The target is the protein-export protein SecB from Chromohalobacter salexigens.

Target sequence: MAEDNNQAAQGGNDAQNQLQFSMQRIYVKDISFESPNAPSVFQNAFKPKVGLDLNTTHKQVGENLYEVVVKVTAQVTNNEDGATAFLAEVEQAGLFRIAGLSDDQLDHTLGAFCPNMLFPYARECIDNLVNRGSFPPLMLSPVNFEGMYAQKKKRESEAAENAH

Starting binder sequence: HRRLRIDPLALLIIRAFARAEYEDDATLEGLVQFLAGLNELEGGPVEVTDESRAEVRREVEEFRRQ

Co-folded model of the target and the binder:
């Protein structure tokens, strides 16, 4: 009885079948760590200057199937002598099944929400690499992916107006 | 300004968020801001309040109990 009701409800509710969002897999595509001045870097007082680069990309890889990649690059220099302490990088990916969204909703989801879901995984990977390099933890600020997306769309809109 | 609305698409997104391995206050705020952005695509500016954040948090927690 409950099983038949579930099948009937699913079969009779096309709105549920139209809307899909699920994260199918989470995986690292690339990871690297370099400590080019070890062990001498450990002899100085550590006054880190953190350079952080963040890029997001997405592409369709199948029907209703999208890969989203958040690339986080941390370059840390020691202000005492200006030498590089370490370089850490991760390409954190997720495979998403998404259906039933408008083009604008889809672009927004891939450009802001999916990176927001992936970033904590990327941050953990970076933290692990930094720890394995015998350096103190990075205290990365939160990332506003919605704000980054909004600014990207504003720049794209202005470029399109100028190109016509 | 309109209030944040949790429509069927928002519930689907919240469900996916609730199933993710990591959640902290920053990623929850990211979810809330994203949902407001989705609302704005359909009807103009949306006000996000502490009540909005609490409502989204309750929905996330409800899905996690399932």

All structures and binding outcomes here are computed predictions, not experimental measurements.

## Design 1

L12, in the binder's first helix, rests against target L19, Q20 and F21. What does L12M do?

Predicted binding is about the same, so the starting design remains the running best. Methionine meets the same residues, which suggests that either of these similarly sized hydrophobic side chains suits the patch.

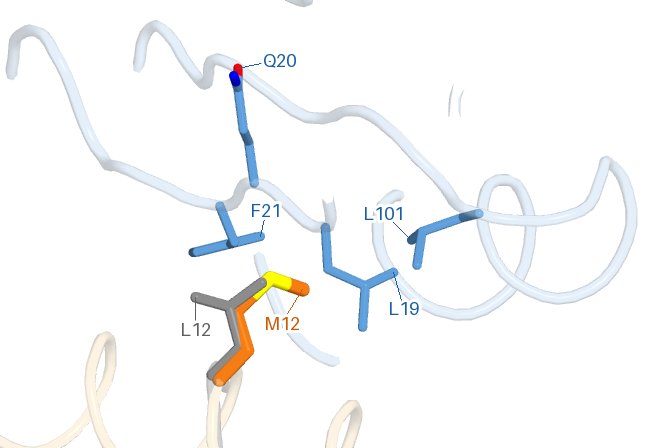
L12M, with the old side chain in gray, the new one in orange, and target L19, Q20, F21 and L101 in blue. Only one of the repeated predictions is pictured each time, with dashes for its possible hydrogen bonds; only those that persist from model to model count as bonds in the text.

## Design 2

Binder I13 contacts target F21 and F113. In the binder's second helix, A26 touches target P142, T27 has a backbone hydrogen bond with target N116 and touches P120, and G37 grazes target H108 and E146. How does I13F/A26M/T27L/G37L fare?

It is a far poorer predicted binder and is dropped. F13 adds target T109, M26 keeps P142, and L37 leans on H108, but L27 loses the hydrogen bond and only skims N116 and P120. That loosening is a plausible cause, though no mutation is isolated.

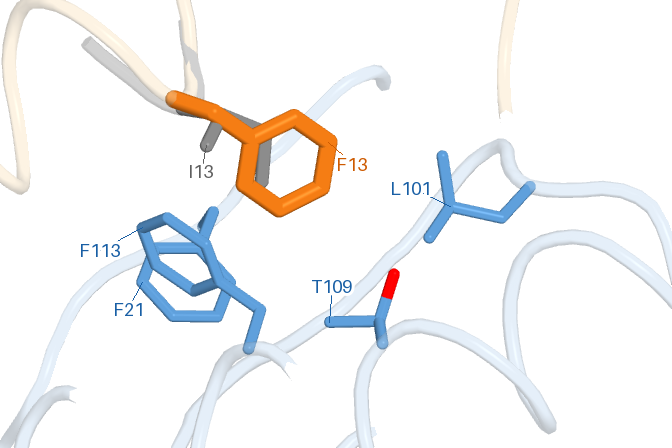
I13F with target F21, L101, T109 and F113.

## Design 3

L41, in the binder's second helix, lies against target D104 and Q105. What follows when L41R puts a positive charge there?

The design is neither a better nor a poorer predicted binder, and it is not kept. Arginine shifts to target H108, while binder L38 loses Q105 and H108 on the target. The gains and losses may cancel.

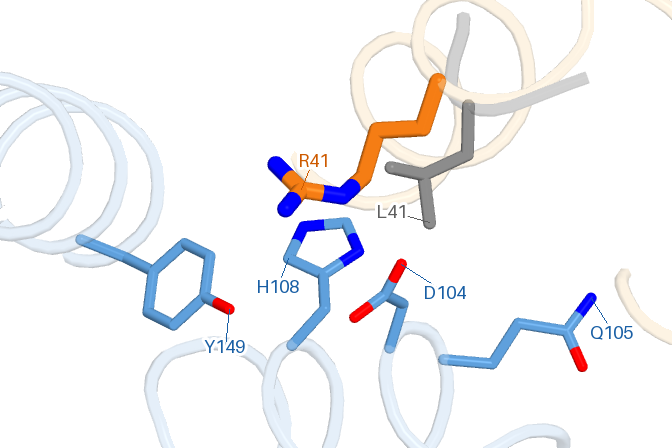
L41R with target D104, Q105, H108 and Y149.

## Design 4

Binder L38, a turn away, touches target Q105 and H108. What comes of the polar substitution L38Q?

Predicted binding hardly changes, and the running best stands. Glutamine keeps both neighbors and hydrogen bonds to target H108, T109 and the backbone of Q105. Polar groups must give up water to form such bonds, which may leave little net gain.

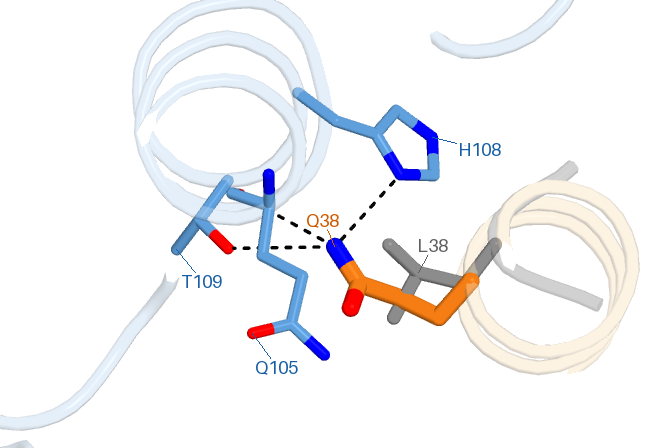
L38Q with target Q105, H108 and T109.

## Design 5

Binder L12 touches target L19, Q20 and F21, and binder A20 brushes target M117 and Y121. Y22, in the loop between the binder's first two helices, contacts target P120 and Y121 and hydrogen bonds to E124. How does L12M/A20L/Y22I compare?

This slightly better predicted binder becomes the running best. M12 keeps the same partners, L20 settles against target M23 and M117, and I22 retains only P120. Added hydrophobic contact at position 20 may outweigh the losses in the loop, but the effects cannot be separated.

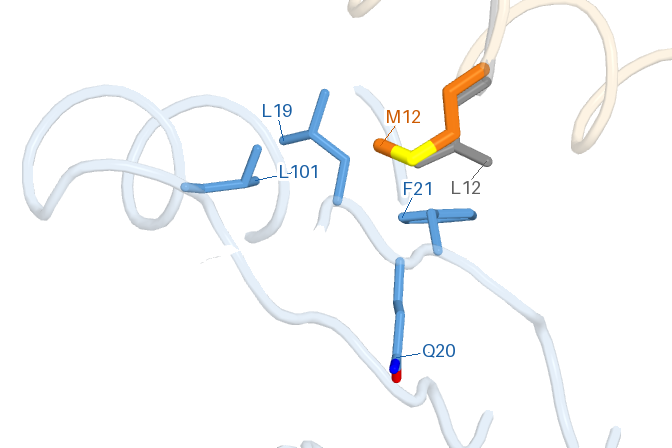
L12M with target L19, Q20, F21 and L101.

## Design 6

Binder L20, at the end of the first helix, now meets target M23 and M117. What is the effect of L20W?

The result is a poorer predicted binder, so leucine stays. Tryptophan keeps both methionines and reaches target F96 and Y121, but binder M12 loses target F21 and binder L9 trades target L101 for Q105. Accommodating the large ring may displace the rest of the helix.

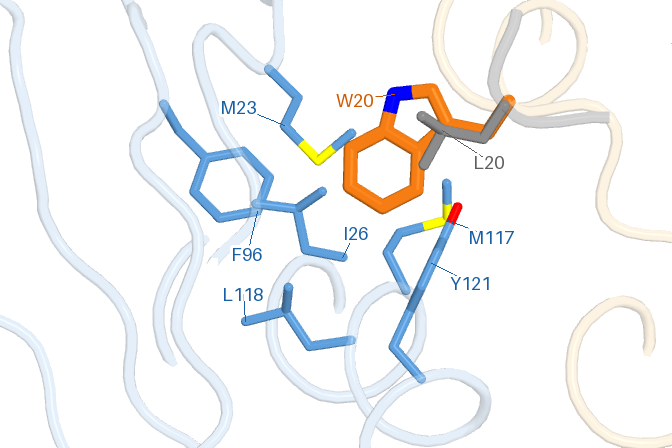
L20W with target M23, I26, F96, M117, L118 and Y121.

## Design 7

Binder L31, in the second helix, sits against target F113. What happens when L31V shortens it?

The mutation gives a better predicted binder and a new running best. Valine still touches F113 and no other contact changes, so the contacts do not explain the gain.

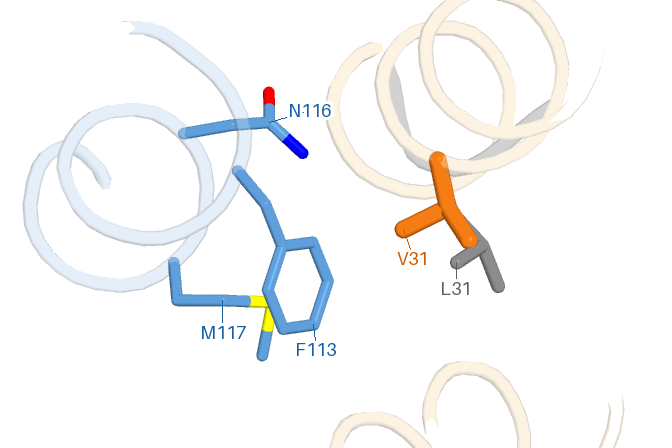
L31V with target F113, N116 and M117.

## Design 8

L20N puts a polar amide where the binder's leucine touches target M23 and M117. How does the design respond?

It is an equally good predicted binder, more or less, and L20 is retained. Asparagine keeps M117 but loses M23, while binder I22 also picks up target M117. The M23 contact appears dispensable, a reason for caution in crediting A20L for design 5.

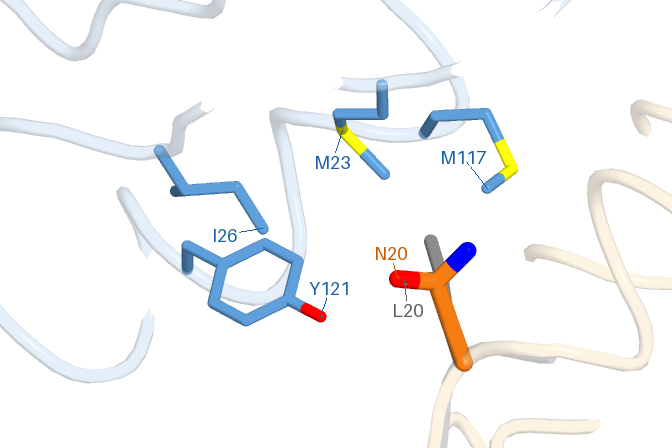
L20N with target M23, I26, M117 and Y121.

## Design 9

Binder L41 borders target Q105 and the acidic D104. Does L41K make a difference?

Predicted binding stays level, and the mutation is not carried forward. Lysine forms a salt bridge with target D104 and a hydrogen bond with H108, while binder L38 loses target Q105. Surface salt bridges compete with water, which may be why this one adds little.

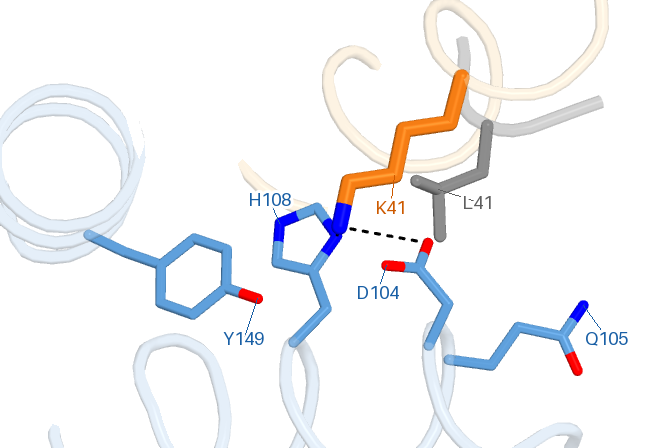
L41K with target D104, Q105, H108 and Y149.

## Design 10

In the running best, binder I13 touches target F113, and binder A16 touches target F21 and F113. Binder G30 grazes target N116, and binder L38 meets target Q105 and H108. What does I13G/A16L/G30L/L38M yield?

A far poorer predicted binder results, and it is discarded. It cannot be placed reliably on the target, so its contacts are unknown. Glycine removes a hydrophobic side chain and tends to destabilize helices, while the new leucines may crowd tight spaces. Any of these could contribute.

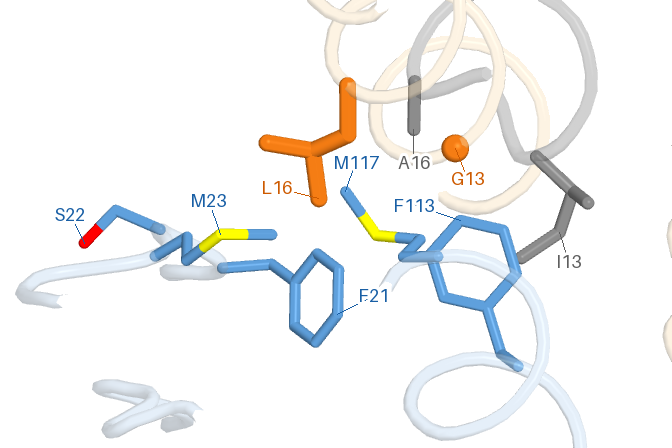
A16L and I13G with target F21, S22, M23, F113 and M117.

## Design 11

Binder R19, in the first helix, has no consistent target partner. Binder T27 touches target N116 and P120, with a backbone hydrogen bond to N116, and binder L41 meets target D104 and Q105. Where does R19Q/T27S/L41R stand?

It is a comparable predicted binder, leaving the running best unchanged. Q19 also lacks a partner, and S27 keeps the hydrogen bond but loses the packing. R41 hydrogen bonds to target H108, lies against Y149 and forms a salt bridge with E146. Losses elsewhere may offset this, as binder V31 leaves target F113 and binder L38 leaves Q105 and H108.

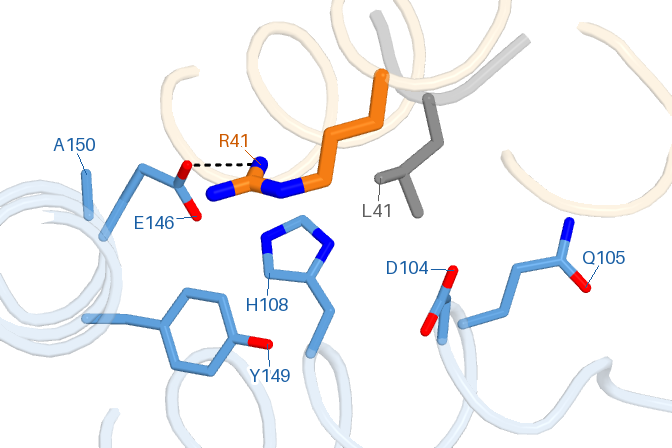
L41R with target D104, Q105, H108, E146, Y149 and A150.

## Design 12

Binder M12 rests on target L19, Q20 and F21. D24, in the binder's loop, forms a salt bridge with target R123, and binder L41 touches target D104 and Q105. What about M12Y/D24F/L41T?

The combination makes a much poorer predicted binder and is set aside. No dependable bound arrangement emerges to show why. Phenylalanine cannot form the salt bridge, and tyrosine may be too bulky at position 12, but neither is tested alone.

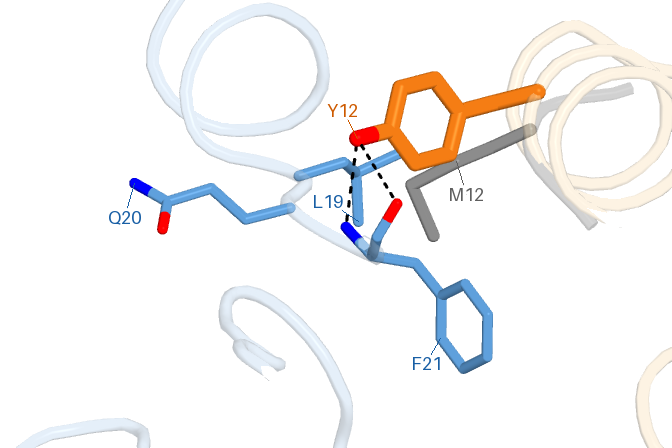
M12Y with target L19, Q20 and F21.

## Design 13

Binder I13 faces target F113. How does I13W change things?

Tryptophan makes this a poorer predicted binder, so isoleucine remains. The ring touches target F21, L101, T109 and F113, but binder L9 loses target L19 and L101, and binder M12 loses target Q20. As at position 20, tryptophan seems to gain contacts at its neighbors' expense.

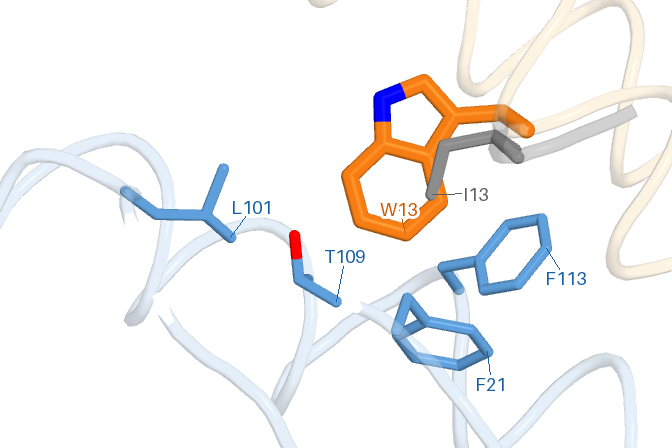
I13W with target F21, L101, T109 and F113.

## Design 14

Binder P8, early in the first helix, brushes target L19, and binder I13 touches target F113. Binder T27 meets target N116 and P120, and binder L41 meets target D104 and Q105. What does P8R/I13F/T27S/L41R do?

It is a better predicted binder and takes over as the running best. R8 hydrogen bonds to the backbone of target Q16, and F13 spans target F21, T109 and F113. S27 keeps the backbone bond to target N116, and R41 again engages H108, E146 and Y149.

T27S and L41R bring no gain in design 11, which points toward P8R, I13F or the combination. Phenylalanine may fit against the target's aromatic rings with less disruption than tryptophan. Its presence here also suggests that I13F alone does not account for design 2.

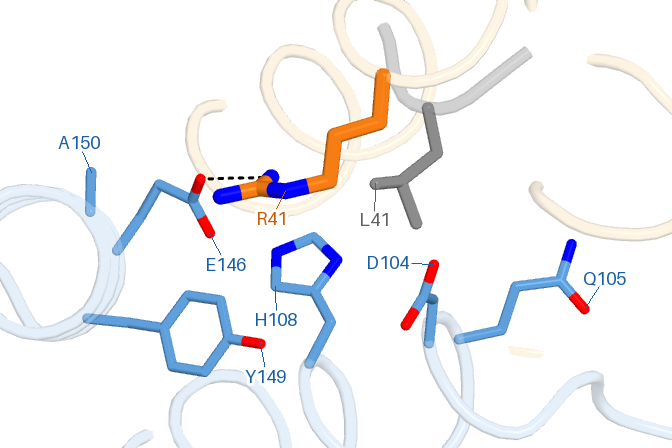
L41R with target D104, Q105, H108, E146, Y149 and A150.

## Design 15

Binder R19 still lacks a regular partner, binder V31 touches target F113, and binder R41 engages target H108, E146 and Y149. How does R19Q/V31L/R41L turn out?

Predicted binding is much the same, and the running best holds. Q19 finds no partner, L31 keeps target F113, and L41 returns to D104 and Q105. Binder F17 and L38 regain target F113 and Q105, respectively. This packing may make up for arginine's lost bonds, and valine's earlier advantage may be masked or depend on its surroundings.

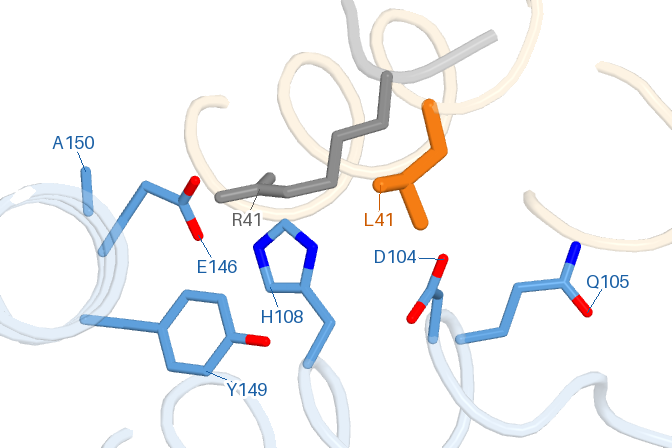
R41L with target D104, Q105, H108, E146, Y149 and A150.

## Design 16

Binder M12 lies along target L19, Q20 and F21. What happens when M12L restores the original residue?

The two are similar predicted binders, so methionine stays. Leucine touches only target F21, and binder A16 loses target F113. As in design 1, either side chain seems adequate, perhaps because both reach F21.

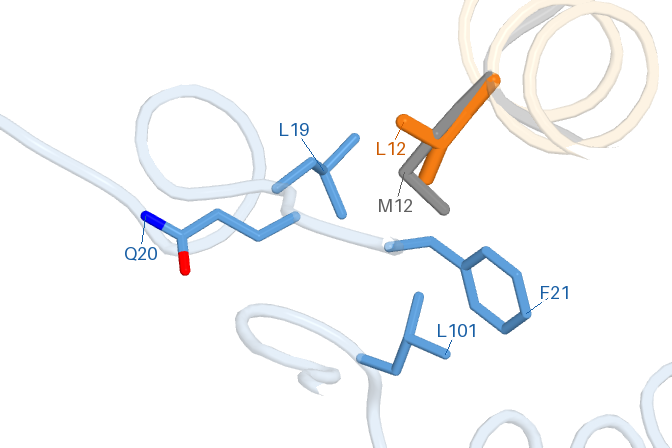
M12L with target L19, Q20, F21 and L101.

## What the predictions favor

Design 14 is the best overall and a far better predicted binder than the start. It carries P8R/L12M/I13F/A20L/Y22I/T27S/L31V/L41R, and its interface is modelled with confidence.

Final binder sequence: HRRLRIDRLALMFIRAFARLEIEDDASLEGVVQFLAGLNEREGGPVEVTDESRAEVRREVEEFRRQ

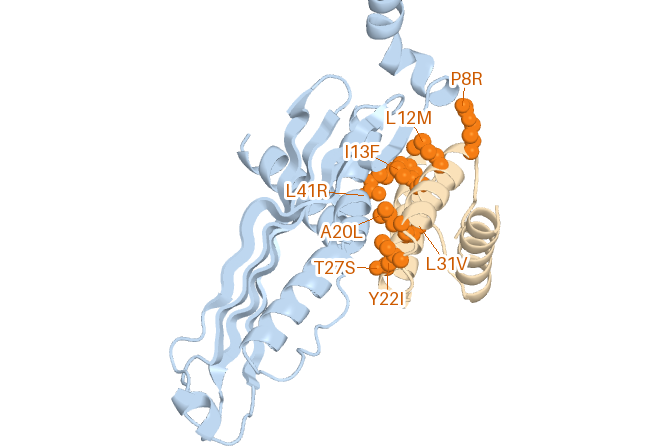
The final complex, with the target in pale blue, the binder in pale orange, and side chains that differ from the start as orange spheres.

The predictions favor two helices presenting a hydrophobic face to target F21 and F113. On the binder's first helix, that means methionine or leucine at 12, phenylalanine at 13 and a small alanine at 16. Leucine or asparagine at 20 meets target M117, and arginine at 8 reaches the target backbone, though its own contribution is untested.

On the second helix, binder F34 covers target H108, T109 and F113, and valine at 31 is the only substitution that improves predicted binding alone. Serine or threonine at 27 preserves the backbone hydrogen bond with target N116. Binder positions 38 and 41 accept leucine or certain polar residues (glutamine at 38, lysine or arginine at 41), and their extra polar bonds bring no clear gain by themselves.

The predictions disfavor tryptophan at binder positions 13 and 20. They also suggest caution with glycine at 13, leucine at 16, 27 or 30, and aromatic rings at 12 or 24, although these appear only in combinations and cannot be blamed individually.